# Mutating a minibinder against the NAD/NADP transhydrogenase alpha subunit

The target was the NAD/NADP transhydrogenase alpha subunit.

Target sequence: MPAVNFKLRWPDGQEMSGYSPSTIIYEHLCAGSSYALEDFILRAENALNAASERVKDVKGFYCSSAMDTLSALRYHARGFEGGQVQILDMQTAHAGQVNSGWSSF

Starting binder: HINLRKFFSRSELKRMRRILFRIYERQMQFLTSLEEKVADLAAENPDKKKKYEALYNFIYNQKRLLFRHYTRIDDILAQ

The predicted pose of the binder on its target:
Amino acid sequence: MPAVNFKLRWPDGQEMSGYSPSTIIYEHLCAGSSYALEDFILRAENALNAASERVKDVKGFYCSSAMDTLSALRYHARGFEGGQVQILDMQTAHAGQVNSGWSSF
Amino acid sequence: HINLRKFFSRSELKRMRRILFRIYERQMQFLTSLEEKVADLAAENPDKKKKYEALYNFIYNQKRLLFRHYTRIDDILAQ
């Protein structure tokens, strides 16, 4: 089942990677787009909850990576009162592979 | 309880937080890759599914511990 690796920039310029175990996230976020902080979190919650449910329906076994991403996004969002979150990149990965950059070391 | 602002500037603490996050991110990506490989093994070996489910849960618990440790240290650096 295809997954999505994405990269975003927080309002202070700090970059972060995220992982969605389903391509459903494309229905909620667009590469190159910017979102107000609260709007971004709502979109990410909807996308990652849907991705977790999709994986559970298909595999019956996995939903941890969507929730791990969401937990990290929520934690980092706590550090900002507002501002814009920019989606820098979104890349589809084939099933069973996480593109973390390990192969480039 | 140590007041880190007495020893480090705001910019030094911000740099430490950035380094900490990068380490956390790489470790989390590695553990996620392991989870997915274990899930593939479970699918390929249904007669050993219970064994691979236990291994998956162990890796999942390591990811939860990693996140907890990261947030605790980051909260200290953020003060």

All structures and shifts in binding were computed predictions, and none was checked by experiment.

## p.Glu36Arg + p.Asp40Ala

The predicted effect of p.Glu36Arg + p.Asp40Ala was strongly negative. In the binder's first helix, Glu36 had hydrogen-bonded to target Tyr19 and rested against Gly96, while Asp40 had no steady partner. The mutant could not be placed reliably, so the cause stayed uncertain. The starting binder remained the working design.

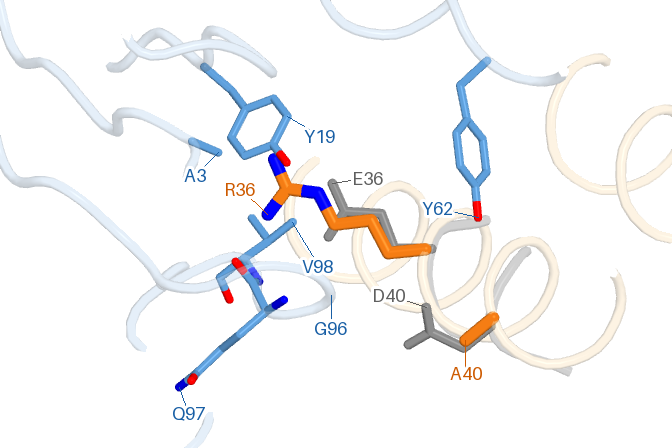
p.Glu36Arg + p.Asp40Ala overlaid on the earlier pose near target Tyr19 and Gly96, with old side chains gray, new ones orange and target residues blue. In every panel, a dashed line is a polar contact in that particular model; some don't hold up in repeat predictions, and the text doesn't count them.

## p.Glu25Gln + p.Asp75Met

The mutant p.Glu25Gln + p.Asp75Met had a positive predicted effect and became the working design. Binder Gln25 kept the hydrogen bond to the backbone of target Ser17 but not the one to its side chain. On the binder's second helix, Met75 lay against target Tyr75 and bonded to it through the backbone. Shedding either charge, or covering the ring with a nonpolar side chain, may have helped.

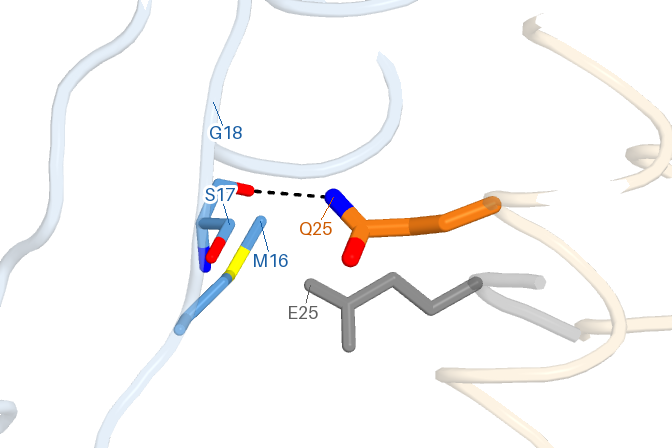
p.Glu25Gln beside target Met16, Ser17 and Gly18.

## p.Lys14Met + p.Tyr24Phe

For p.Lys14Met + p.Tyr24Phe the prediction was negative, and neither was kept. Binder position 14 made no steady contact in either form. Tyr24 had grazed target Asp68, whereas Phe24 met target Trp102 in a shifted pose. The new contacts perhaps failed to repay those lost with target Met16, Asp68 and His76.

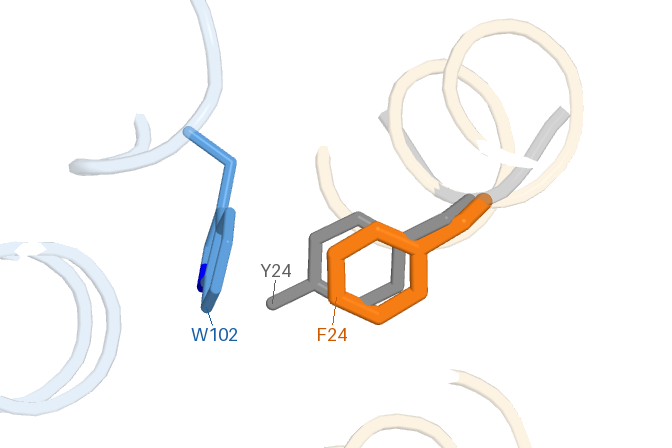
p.Tyr24Phe near target Trp102, with the old binder overlaid on the new pose.

## p.Glu35Thr + p.Phe67Asp

Combining p.Glu35Thr + p.Phe67Asp gave a large negative predicted effect. Binder Glu35 had hydrogen-bonded to target Ser64, and binder Phe67 had leaned on target Ser71. No dependable pose emerged, but threonine may have been too short for the bond, and aspartate was a poor chemical substitute for a nonpolar ring.

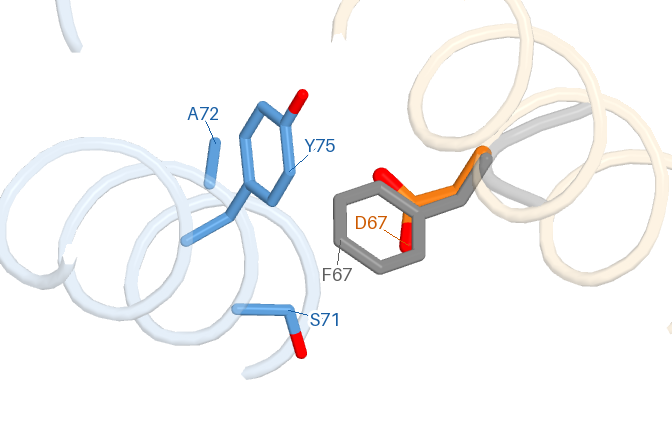
p.Phe67Asp overlaid on the earlier pose, by target Ser71, Ala72 and Tyr75.

## p.Glu36Met + p.Phe58Arg

With p.Glu36Met + p.Phe58Arg the predicted effect was positive, and both were carried forward. Binder position 36 traded a glancing contact with target Lys59 for one with Gly96, and position 58 had no steady partner before or after. Elsewhere, binder Arg26 gained contact with target Trp102. These small changes did not clearly explain the gain.

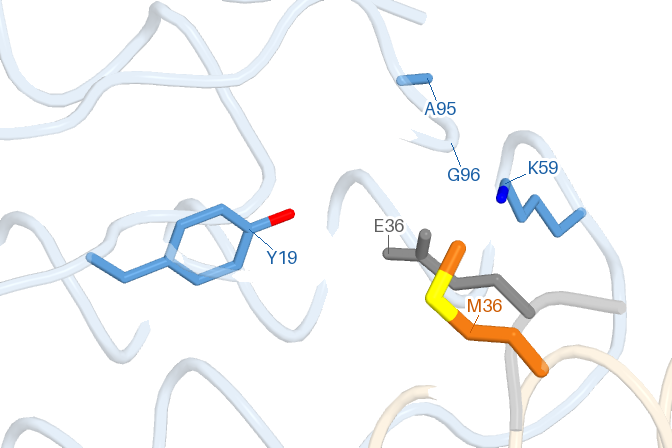
p.Glu36Met among target Tyr19, Lys59, Ala95 and Gly96.

## p.Tyr60Val + p.Met75Asp

The pair p.Tyr60Val + p.Met75Asp was negative in the prediction and was dropped. Binder Val60 still touched target Ser64, but neighbouring binder Tyr56 lost target Tyr62. Binder Asp75 gave up packing against target Tyr75, forming a side-chain hydrogen bond to it and a salt bridge to Arg78. Reduced packing at either site may have outweighed these polar links.

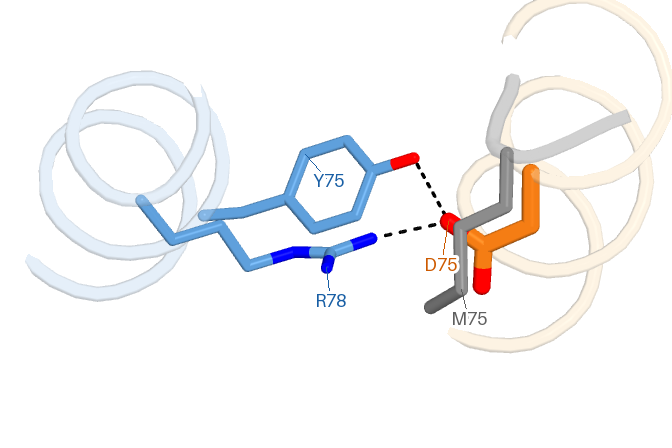
p.Met75Asp with target Tyr75 and Arg78.

## p.Arg22Tyr + p.Gln25Asn

A strongly negative effect was predicted for p.Arg22Tyr + p.Gln25Asn. Binder Arg22 had touched target Phe105, and Tyr22 reached Ser100 and Trp102 as well. Binder Asn25, one carbon shorter than glutamine, lost the hydrogen bond to the target's Ser17 backbone. That loss was a plausible cause, though the mutations were not separated.

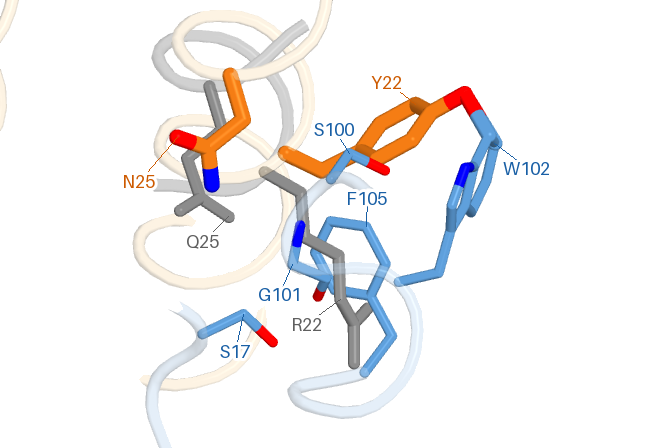
p.Arg22Tyr + p.Gln25Asn near target Ser17, Ser100, Trp102 and Phe105.

## p.Glu35Ala + p.Phe67Leu

The computed effect of p.Glu35Ala + p.Phe67Leu was large and negative, with no trustworthy pose. Alanine could not supply binder Glu35's side-chain bond to target Ser64. Leucine stayed nonpolar but lacked the flat ring that had covered target Ser71 and Ala72. Either loss could have been responsible.

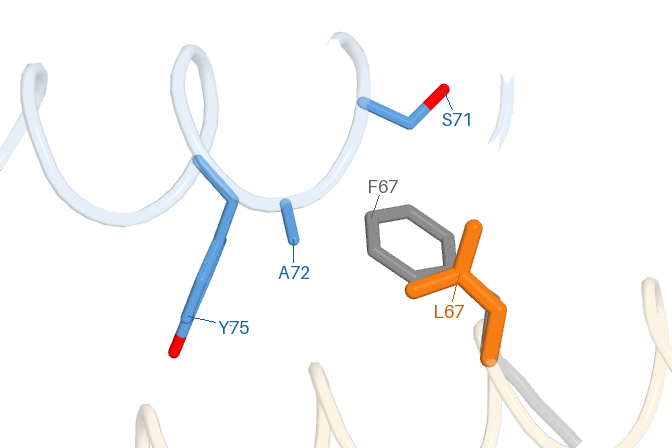
p.Phe67Leu overlaid on the earlier pose, beside target Ser71, Ala72 and Tyr75.

## p.Phe21Met + p.Gln29Leu

The prediction for p.Phe21Met + p.Gln29Leu was neutral, leaving the working design unchanged. Binder Met21 retained target Met16 and added His76, while binder Leu29 sat against target Val98 as glutamine had. Both sites appeared to accept another side chain capable of similar packing.

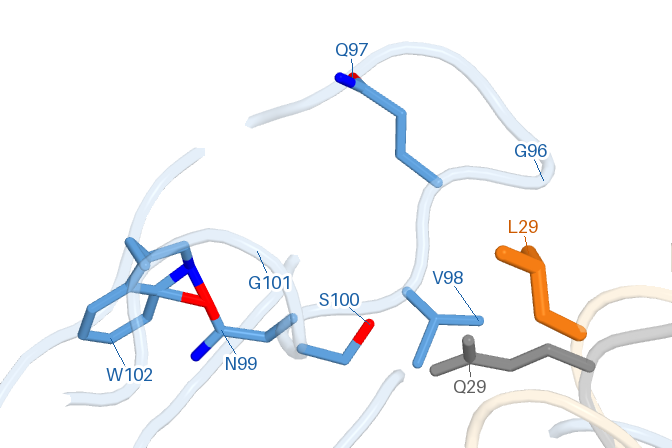
p.Gln29Leu along the target stretch from Gly96 to Trp102.

## p.Gln29Leu + p.Glu35Lys

Pairing p.Gln29Leu + p.Glu35Lys had a sharply negative predicted effect, and the mutant found no reliable placement. Binder Leu29 had just been tolerated beside target Val98, so suspicion fell on Lys35. It reversed the charge and could not accept a hydrogen bond from target Ser64 as glutamate could.

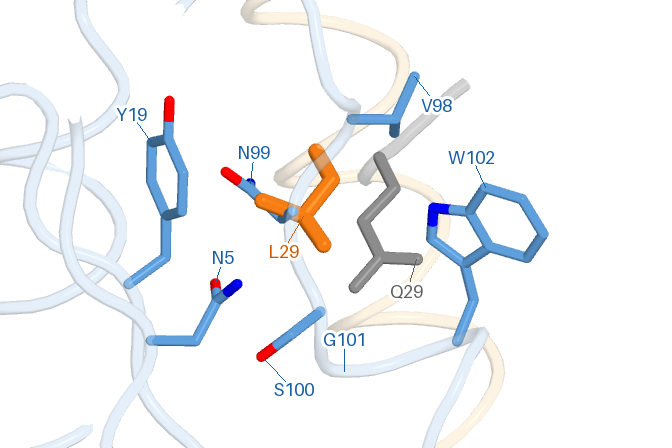
p.Gln29Leu overlaid on the earlier pose, near target Tyr19, Val98 and Trp102.

## p.Ser33Asp + p.Tyr56Leu

Essentially no change was predicted for p.Ser33Asp + p.Tyr56Leu, and the pair was not adopted. Binder Asp33 brushed target Val98, where serine had made no steady contact. Binder Leu56 lost the tyrosine's contacts with target Phe61 and Tyr62, suggesting that this ring was dispensable.

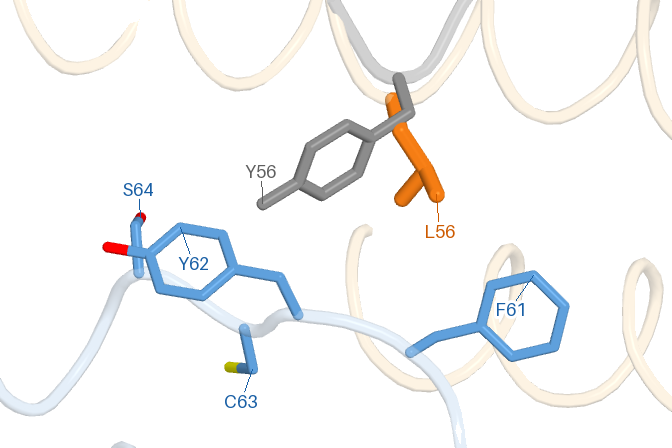
p.Tyr56Leu with target Phe61, Tyr62, Cys63 and Ser64.

## p.Ala39Ile + p.Tyr56Leu

The predicted effect of p.Ala39Ile + p.Tyr56Leu was positive, and both entered the working design. Binder Ala39 had reached only target Phe61, but the larger, branched Ile39 fitted against Lys59, Phe61 and Cys63. Binder Leu56 kept target Phe61 but not Tyr62, and binder Thr32 gained target Tyr19 and Ser65. Since Leu56 had also been part of a neutral mutant, fuller nonpolar packing by Ile39 was the likelier explanation.

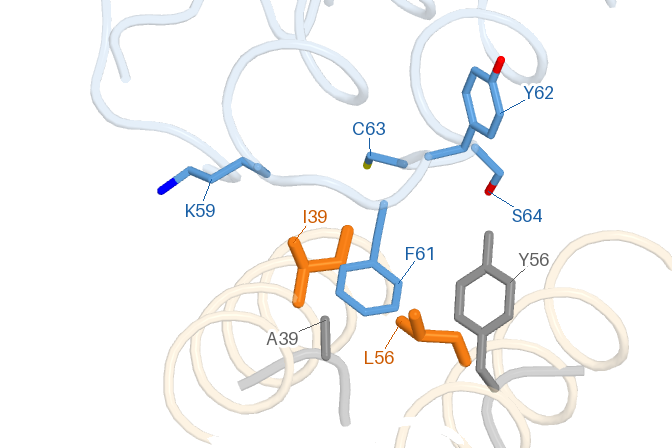
p.Ala39Ile + p.Tyr56Leu around target Lys59, Phe61, Tyr62 and Cys63.

## p.Lys37Gln + p.Met75Asp

The mutant p.Lys37Gln + p.Met75Asp was predicted to be neutral and was set aside. Binder position 37 had no steady partner either way. Binder Asp75 stayed against target Tyr75 and hydrogen-bonded to it. Methionine thus seemed unnecessary here, which pointed tentatively to Val60 in the earlier mutant carrying p.Met75Asp.

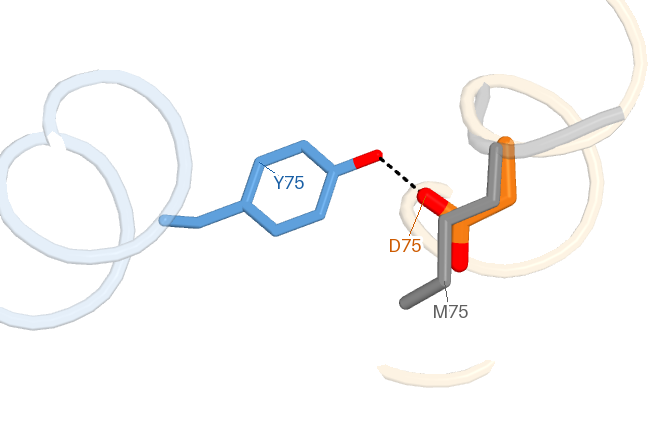
p.Met75Asp next to target Tyr75.

## p.Gln27Ala + p.Thr32Asn

For p.Gln27Ala + p.Thr32Asn the computed effect was negative. Binder position 27 never steadily met the target, and Asn32 touched target Tyr19 and Ser65 as threonine had. Elsewhere, contacts with target Val98, Cys63 and Phe61 were lost while others formed at Tyr75 and His76. Asparagine's different shape may have altered how the helices sat.

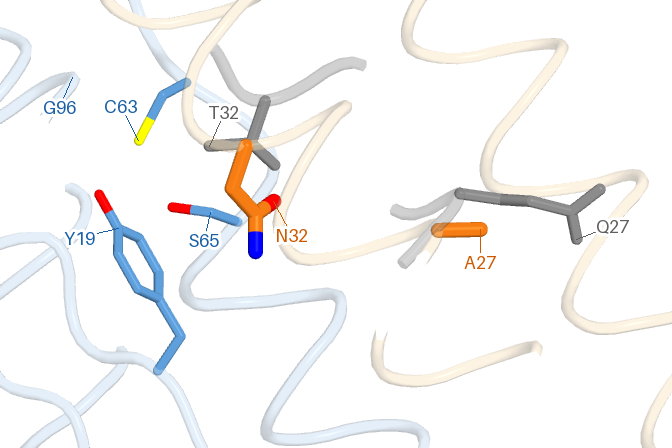
p.Gln27Ala + p.Thr32Asn with target Tyr19, Cys63, Ser65 and Gly96.

## p.Glu53Ser + p.Leu56Ala

Introducing p.Glu53Ser + p.Leu56Ala had a negative predicted effect. Both binder residues had rested on target Phe61, but Ser53 only skimmed it and Ala56 made no steady contact. The shorter side chains probably left that ring less covered.

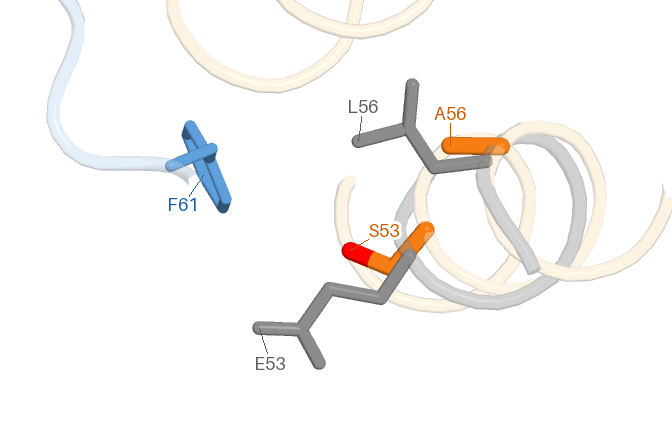
p.Glu53Ser + p.Leu56Ala by target Phe61.

## p.Met28Arg + p.Ile39Leu

The prediction for p.Met28Arg + p.Ile39Leu was strongly negative. Binder Arg28 stayed against target Asp68 and added a hydrogen bond to the Ser17 backbone. Binder Leu39 kept target Phe61 and Cys63 but lost Lys59, and binder Met75 lost its packing against target Tyr75. A partly buried charge or altered branching may have cost something, but the contacts did not explain so large a drop.

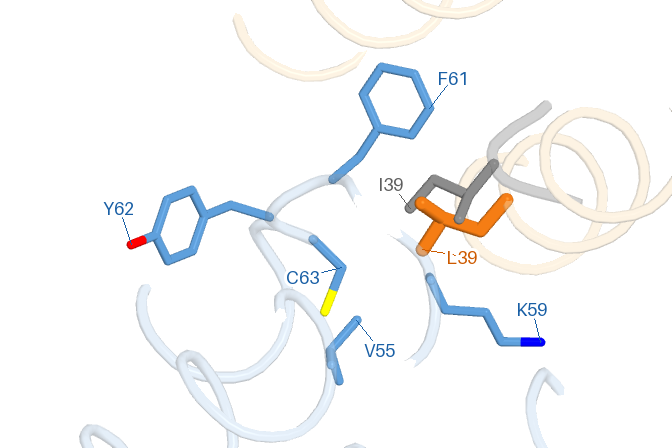
p.Ile39Leu among target Val55, Lys59, Phe61 and Cys63.

## The resulting design

The best design carried p.Glu25Gln + p.Glu36Met + p.Ala39Ile + p.Tyr56Leu + p.Phe58Arg + p.Asp75Met. Relative to the start, their combined predicted effect was strongly positive.

Final sequence: HINLRKFFSRSELKRMRRILFRIYQRQMQFLTSLEMKVIDLAAENPDKKKKYEALLNRIYNQKRLLFRHYTRIDMILAQ

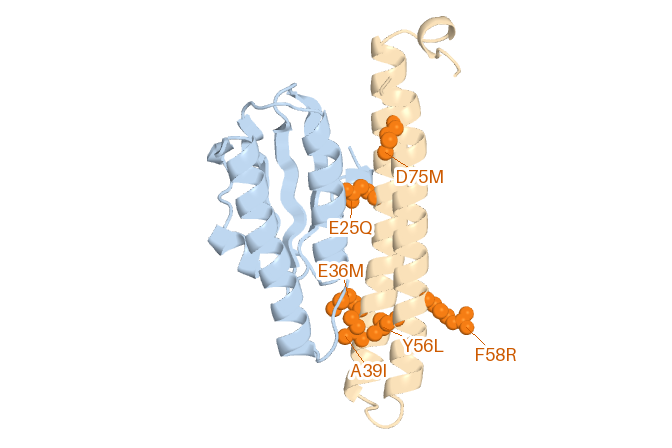
The final complex, with the target pale blue, the binder pale orange and the mutated side chains as orange spheres.

## What this target wanted from a binder

The predictions favored nonpolar cover around target Phe61 and Cys63: isoleucine at binder position 39, supported by side chains long enough to reach the ring from 53 and 56. They also favored binder Glu35 bonding to target Ser64, and binder Gln25 reaching the backbone of target Ser17. Binder Thr32 met target Tyr19 and Ser65, while binder Met28 lay against target Asp68.

Along the second helix, the favored design kept Tyr60 on target Ser64 and Phe67 on target Ser71 and Ala72. Binder Lys63 formed a salt bridge with target Asp68, and binder Tyr70, Thr71 and Asp74 surrounded target Tyr75, though those four were never varied. Binder positions 21, 29 and 75 tolerated alternatives.

Because mutations came in pairs, individual blame remained an inference. Within that limit, the predictions argued against replacing binder Glu35, Phe67 or Thr32, shortening Gln25 or Tyr60, trimming 53 and 56 together, and placing arginine at 28 or 36. Extra contacts with target Trp102 were not favored when established ones were lost in exchange.